A binder for this site on a probable Brix domain-containing ribosomal biogenesis protein from Methanobrevibacter faced a mixed chemical problem. A target helix displayed hydrophobic side chains among acidic and basic ones, with polar loops and strands nearby. Covering the greasy surface meant accommodating the charges around it.

Target sequence: MLISTSRKPSQKTRKFCKNLAHATGSISVNRGKMNMRELLIKALEVEEYNLAIVNEIKGNPSRISFYSNKGKLLLTLIIGASEEKEKMNIAPSQLKIVSEVKELNILSEILDMDLVDNAESNYILISEDEDSLANINFINKFGDMNNFKINVKKILEVSND

Starting 78-residue minibinder: NRELRLYLISLEQSLVEYEARVNPGAREREEAMAGTEEGIANEERQAATFFDDLAPFLRAEGNERGLRLVLSFMASPQ

Predicted structure:
Amino acid sequence: MLISTSRKPSQKTRKFCKNLAHATGSISVNRGKMNMRELLIKALEVEEYNLAIVNEIKGNPSRISFYSNKGKLLLTLIIGASEEKEKMNIAPSQLKIVSEVKELNILSEILDMDLVDNAESNYILISEDEDSLANINFINKFGDMNNFKINVKKILEVSND
Amino acid sequence: NRELRLYLISLEQSLVEYEARVNPGAREREEAMAGTEEGIANEERQAATFFDDLAPFLRAEGNERGLRLVLSFMASPQ
């Protein structure tokens, strides 16, 4: 996946994109002055099937929009992100997804990761949350939960195809 | 689709120049709206229409190779 931002991102948003890229084996690029057409060409250039754009509110990463390499909007999440992360200790090419929130199962296709019923280590956990739609946690190859967490407040858009 | 990628990279500057000619001030308006709800909706529309708009542009330029590559890419699964 290719990851970028709105223009003039905050340091928090840059860190979020770097953490997301490291956790998922994705490529993060500076937005610069690129428009969406130039970003789609960039995604094809780096051989990525999907594009993710992170938007912020008051300097906080607050929205992720996922696009196909043909420019189709696949998913839009309203989010809150954890502050900092430690070393990932994740093997992104071997990541699985364990999901309790079926509305987010599309992330298996977007991230090109197998959706499995359970795992002991090296997986993304999508769990129900008491105060929001879901939490996305990253379980490292030792079975420990990483401090990098994505809180999903709502889904704005889901592709039907 | 390696061939399409290399071809589109070669055209990128020409597409930027064409866009600036037919839609003057568009980049300035995009920059001014960046991060707003209107700006996000505009970006979604740009992404959704890019390849659909590219085919008629390539046809008008008489670019048979580029047109075949784009149409093949759009017809492919994924």

Nothing was measured in the laboratory: every structure and outcome here was computed.

At the start, the binder's third helix laid F50 and F51 against a patch formed by target R37, L40, I41 and L44. Its first helix ran beside target E38 and E45, and its tail reached target K70. Each step was compared with the incumbent, the best design so far, and substitutions were carried forward only if they improved on it.

## Step 1: A34E

Were the binder to take on A34E, the predicted result would be no change in binding. The loop alanine had rested against target R7. Glutamate kept that contact and added a salt bridge and a hydrogen bond to the arginine's backbone. The cost of stripping water from these charges may have offset the pairing.

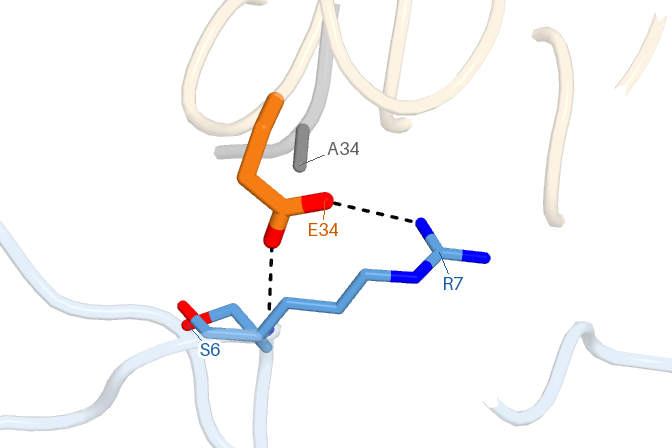
A34E beside target S6 and R7, with the old side chain gray, the new one orange and target residues blue. Only one of the repeated predictions is pictured each time, with dashes for its possible hydrogen bonds; the text follows the consensus of the predictions, so the two can differ.

## Step 2: A26Q+Q46E

For A26Q+Q46E, the computed verdict was neutral. Binder position 26 made no lasting contact either way. In the third helix, Q46 had touched target M36 and R37; glutamate also reached N35 and formed a salt bridge with R37. Meanwhile binder E19 lost its hydrogen bond to target N35, so the changes may have cancelled.

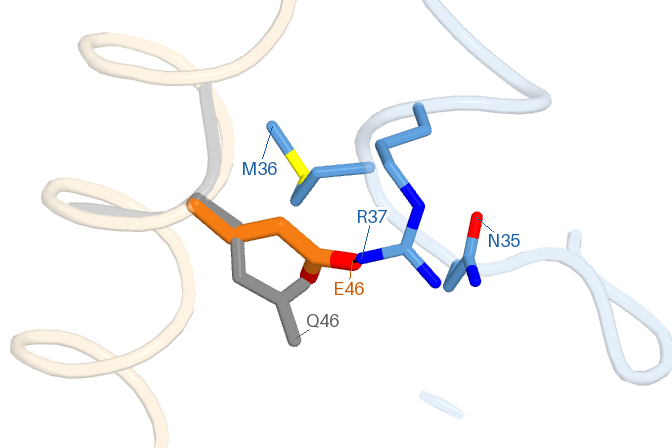
Q46E with target N35, M36 and R37.

## Step 3: E30W+I40N

Introducing E30W+I40N was predicted to lower binding sharply. In the second helix, tryptophan traded a salt bridge with target R7 for contact with R7, K33, M34 and N35. In the third, isoleucine had covered target N55 and R63, whereas asparagine only hydrogen-bonded to N55. Bulk against a polar loop or lost nonpolar cover could have been responsible, and the starting design remained the incumbent.

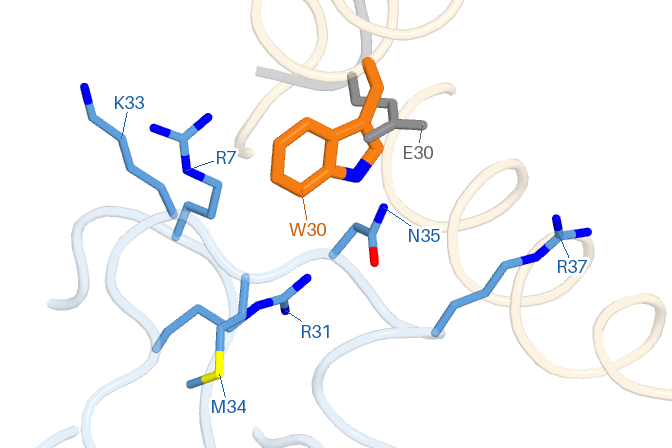
E30W with target R7, R31, K33, M34, N35 and R37.

## Step 4: E3R

Carrying E3R, the binder was predicted to bind more strongly than the incumbent, and it took over that role. Neither side chain at this first-helix position held a target contact. Elsewhere, binder F51 gained target L40 and I41, while binder R5 and I9 lost contacts around target L44 and E45. The charge reversal may have suited the acidic end of the target helix from a distance, but direct contacts did not explain the gain.

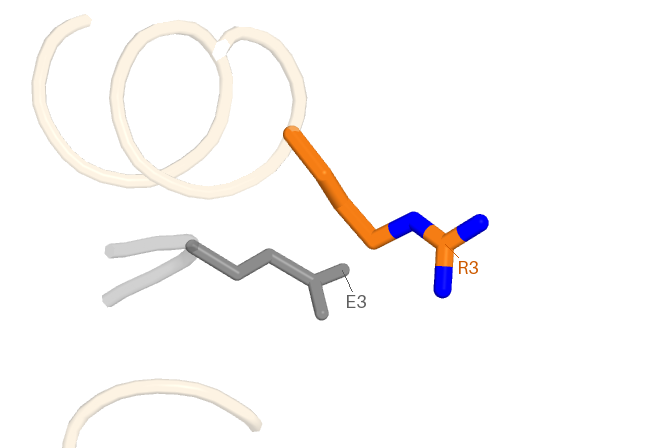
E3R, with the old binder laid onto the new pose and no target residue close enough to draw.

## Step 5: E44K+A47I

The modelled effect of E44K+A47I was a reduction in binding. Both lay in the third helix. Lysine kept glutamate's contacts with target Y67 and L73 and paired with target E157, but brought positive charge near target R63. Isoleucine added target L40 to alanine's M36, Y67 and G71. The backbone hydrogen bond between binder A48 and target G71 disappeared, suggesting that crowding or repulsion had shifted the helix.

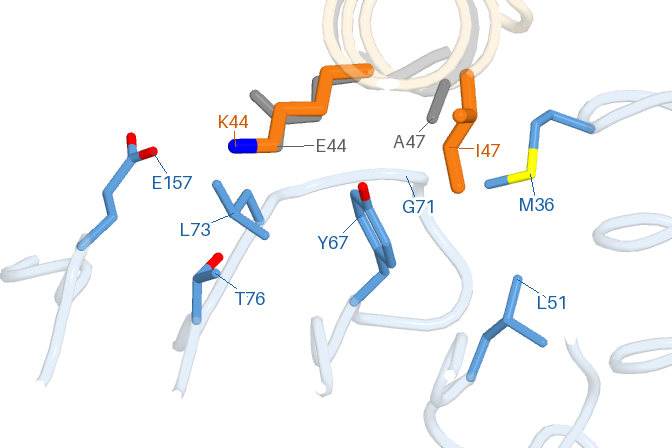
A47I and E44K with target M36, L51, Y67, G71, L73, T76 and E157.

## Step 6: A48F+Q78D

Had the binder adopted A48F+Q78D, its predicted binding would have fallen. Phenylalanine preserved the backbone hydrogen bond to target G71, but its large ring found no new partner. At the binder's C-terminus, aspartate exchanged a hydrogen bond to target S68 for a salt bridge with K70. Binder F51 also lost target I41. These contacts did not reveal which substitution was responsible.

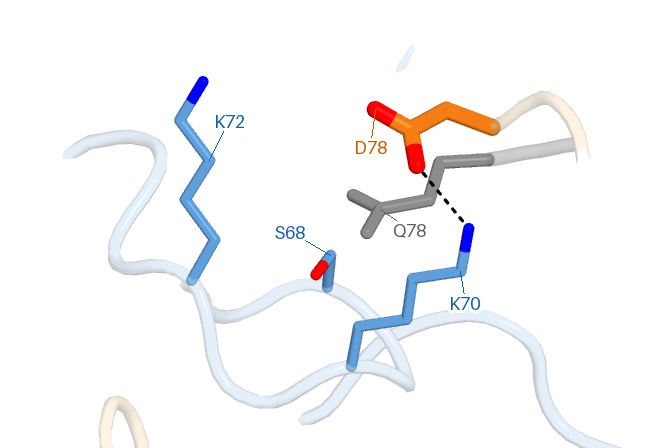
Q78D with target S68, K70 and K72.

## Step 7: E12L+I40F

The predicted verdict on E12L+I40F was stabilizing, and the variant, which retained E3R, became the incumbent. In the first helix, E12 had sat close to the like charge of target E45; leucine removed that repulsion and met target I41. Phenylalanine covered target N55 and R63, as isoleucine had. Binder I9 and Q13 gained contacts along the target helix, although F51 lost target L40 and I41. Replacing an ill-placed acid with a hydrophobe was a plausible explanation, but neither substitution was tested alone.

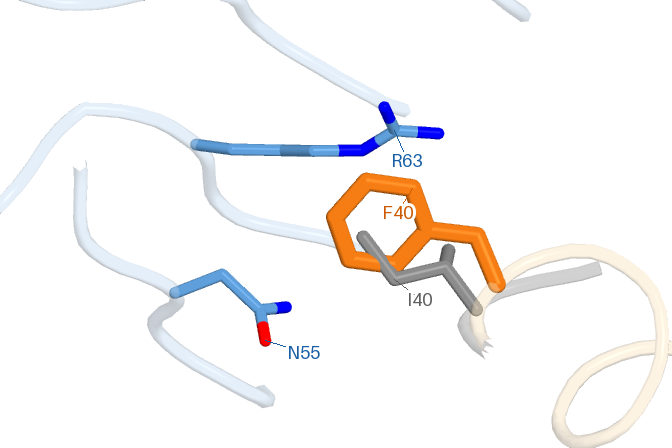
I40F with target N55 and R63.

## Step 8: A34E

Introducing A34E into this incumbent was expected to leave binding intact. Alanine now had no persistent partner, while glutamate touched target S6 and again formed a salt bridge and a hydrogen bond with R7. However, binder E37 lost its salt bridge to target R63, so one ion pair effectively replaced another.

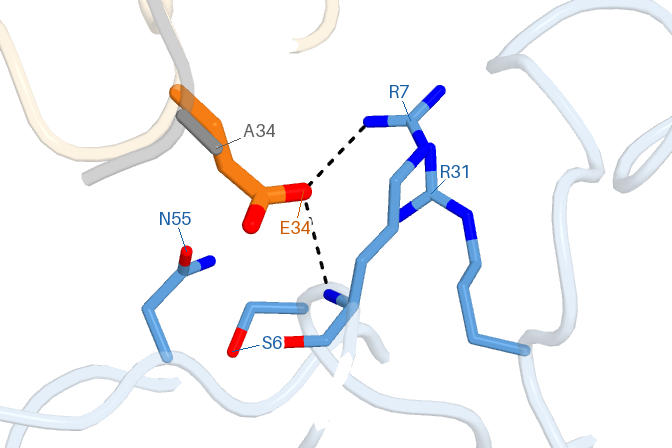
A34E with target S6, R7, R31 and N55.

## Step 9: R65E

With R65E, the binder was predicted to be no different from the incumbent. Neither residue at this fourth-helix position engaged the target. Unlike the charge reversal at binder position 3, this one had no evident influence from a distance.

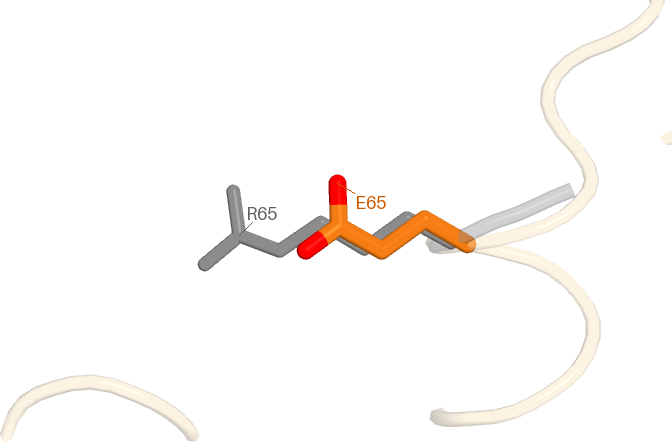
R65E, with no target residue near enough to draw.

## Step 10: R5Y

The computed effect of R5Y was neutral. The first-helix arginine had formed a salt bridge with target E47. Tyrosine instead leaned on target L44 and hydrogen-bonded to its backbone. Binder R2 took over the pairing with E47, which may have compensated.

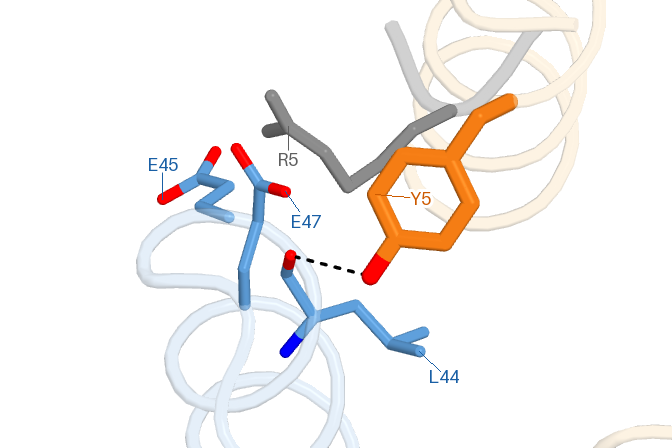
R5Y with target L44, E45 and E47.

## Step 11: S10A

Were the binder to carry S10A, predicted binding would stay about the same. Alanine generally favors helices more than serine does, but this first-helix position had no stable target contact before or after.

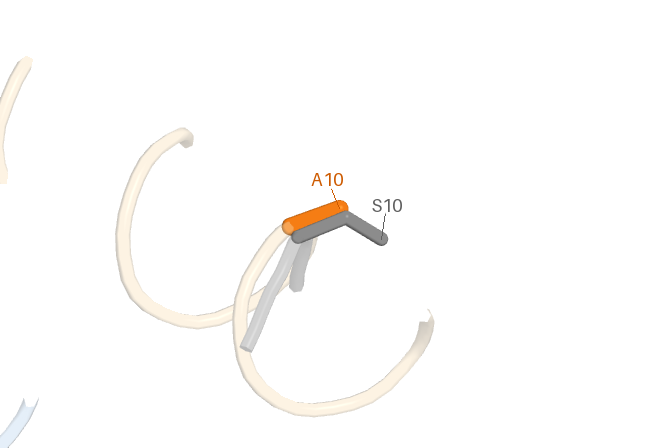
S10A, with no target residue within drawing range.

## Step 12: V16F

For V16F, the computed verdict was strongly destabilizing. Valine in the first helix had lain against target E38, and phenylalanine reached no additional partner. Binder Q46 lost its hydrogen bond and packing with target R37. The ring was probably too bulky for the space between the binder and the target helix.

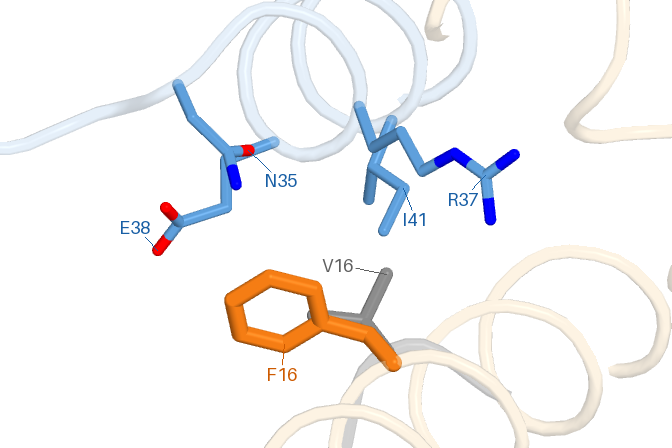
V16F with target N35, R37, E38 and I41.

## Step 13: T49N

Introducing T49N was predicted to leave binding unchanged. Threonine in the third helix had hydrogen-bonded to target R37, which asparagine only grazed. Binder Q46 and A47 also lost packing with target R37 and M36, respectively. The hydrogen bond appeared dispensable, perhaps because R37 had other partners.

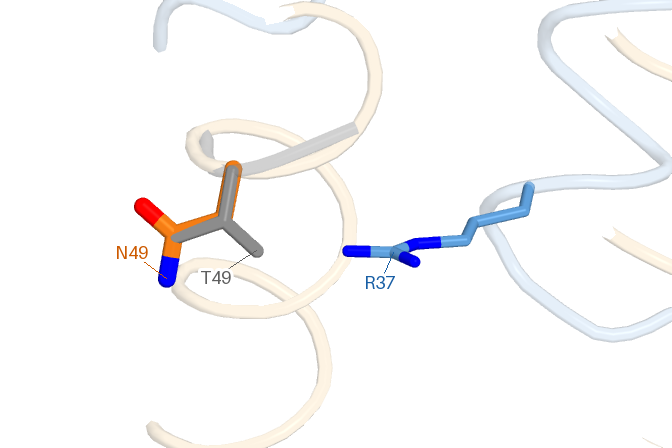
T49N with target R37.

## Step 14: F40I+F50M

Carrying F40I+F50M, the binder was expected to match the incumbent. The restored isoleucine still covered target N55 and R63. Methionine retained phenylalanine's contacts with target R37 and L40 but not I41, and binder D53 gained contact with R37. Neither ring seemed essential, which hinted, without proving, that E12L had mattered more in step 7.

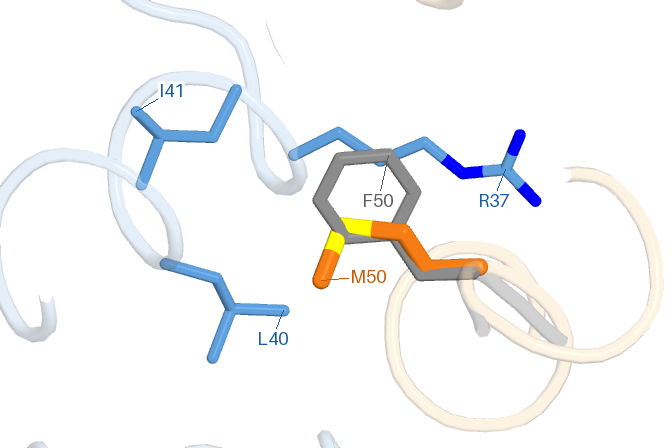
F50M with target R37, L40 and I41.

## Step 15: V16I

The predicted effect of V16I was neutral. Isoleucine kept valine's contact with target E38 and extended to R37, while binder Q13 lost its hold on target I41 and E45. Set beside V16F, this suggested room for one more carbon but not an aromatic ring.

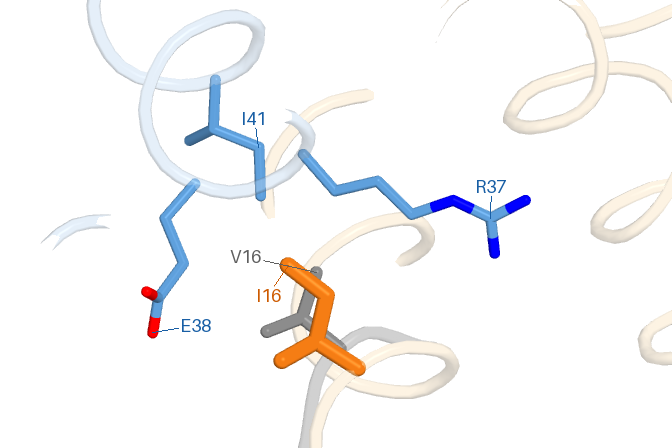
V16I with target R37, E38 and I41.

## Step 16: L15F+F73I

Had the binder taken on L15F+F73I, no change in binding would have been expected. First-helix position 15 only brushed target R37 with either side chain. In the fourth helix, isoleucine gave up target L44 but kept the packing and backbone hydrogen bond with target K70. That bond required no particular side chain, which may explain the tolerance.

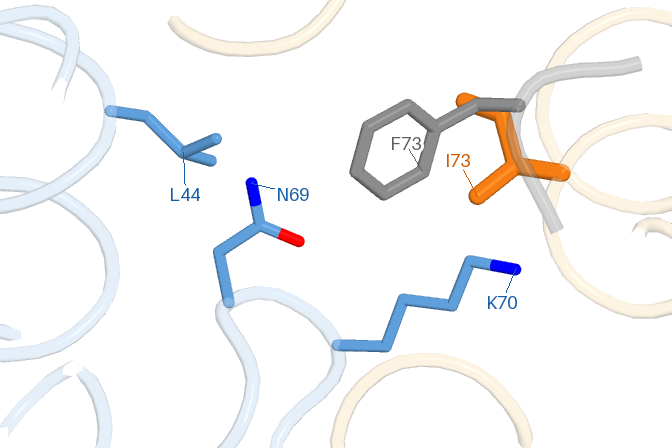
F73I with target L44, N69 and K70.

## Step 17: R5I+F50L

The modelled verdict on R5I+F50L was neutral. Isoleucine lost the salt bridge to target E47 and scarcely reached L44, but binder R2 again paired with E47. Leucine at binder position 50, like methionine, held target R37 and L40 while releasing I41. A sizable aliphatic group apparently sufficed there.

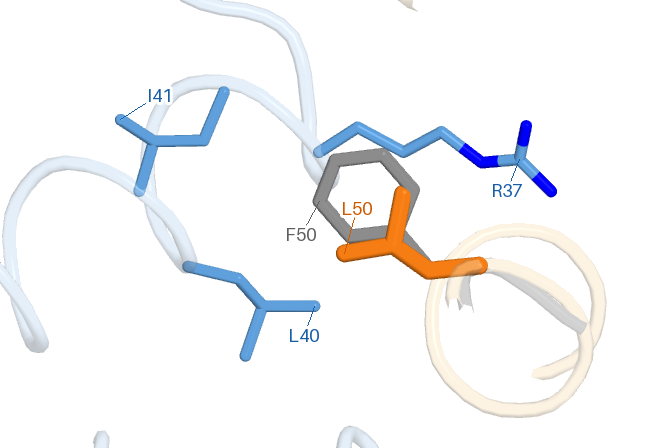
F50L with target R37, L40 and I41.

## Step 18: R5L+E19D

Introducing R5L+E19D left predicted binding intact. Leucine touched target L44 and E47, and binder R2 once more supplied the missing salt bridge. Farther along the first helix, aspartate preserved glutamate's ion pair with target R37 despite being one carbon shorter.

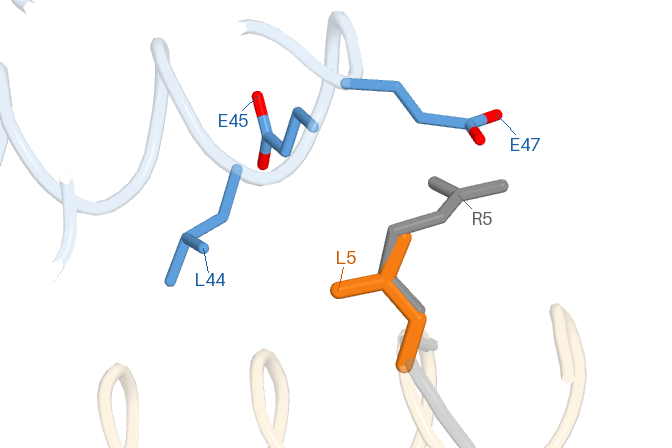
R5L with target L44, E45 and E47.

## Step 19: E30D

With E30D, the binder was computed to be on a par with the incumbent. Glutamate had by now only skimmed target R7 and N35, and aspartate made no regular contact. Binder Q46 lost its hydrogen bond and packing with target R37, so the same loss in step 12 was unlikely to explain that outcome alone.

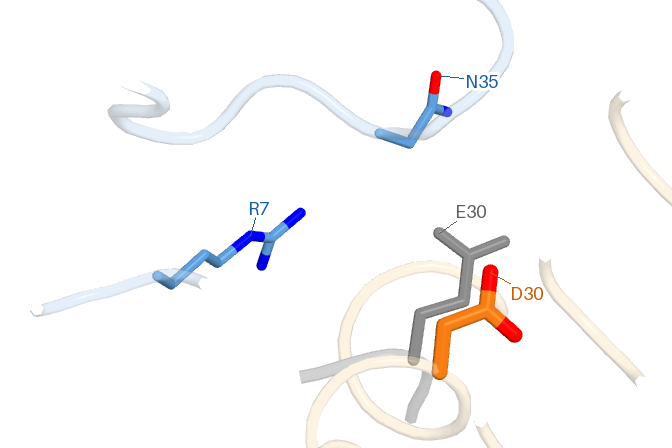
E30D with target R7 and N35.

## The resulting design

The best design was the step 7 variant, carrying E3R+E12L+I40F. Its modelled interface was confident, and its predicted binding was far better than that of the start.

Final sequence: NRRLRLYLISLLQSLVEYEARVNPGAREREEAMAGTEEGFANEERQAATFFDDLAPFLRAEGNERGLRLVLSFMASPQ

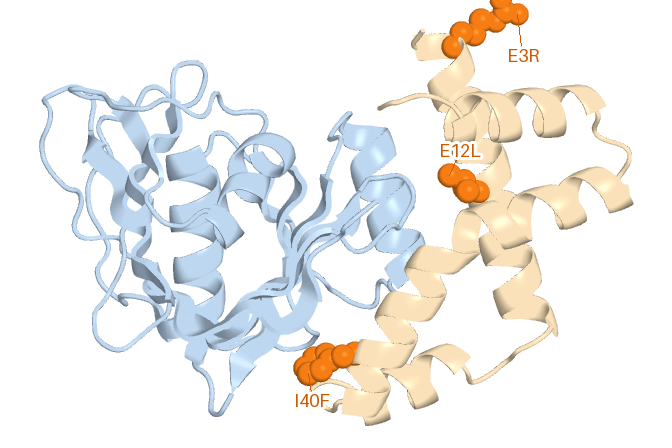
The final complex, with the target pale blue, the binder pale orange and side chains that differ from the start as orange spheres.

## What the target wanted

The predictions favored nonpolar cover along the target helix, with binder I9 against target L44 and E45, L12 against I41, and a sizable hydrophobe (phenylalanine, methionine or leucine) at position 50 against R37 and L40. Binder position 16 suited valine or isoleucine, and position 40 suited isoleucine or phenylalanine over target N55 and R63. Arginine was preferred to glutamate at binder position 3, despite making no contact.

Around this core, the favored model placed binder acids opposite target arginines: E19 and D53 at R37, E37 at R63, and E43 at R31. Binder R27 met target E38, and either R5 or R2 could serve target E47. Backbone hydrogen bonds tied binder A48 to target G71, and binder F73 and S76 to target K70. Extra salt bridges at binder positions 34 and 46 brought no predicted benefit.

The clearest thing to avoid was phenylalanine at binder position 16. The predictions also disfavored E30W+I40N, E44K+A47I and A48F+Q78D, though only as pairs, and suggested keeping an acid at binder position 12 away from target E38 and E45.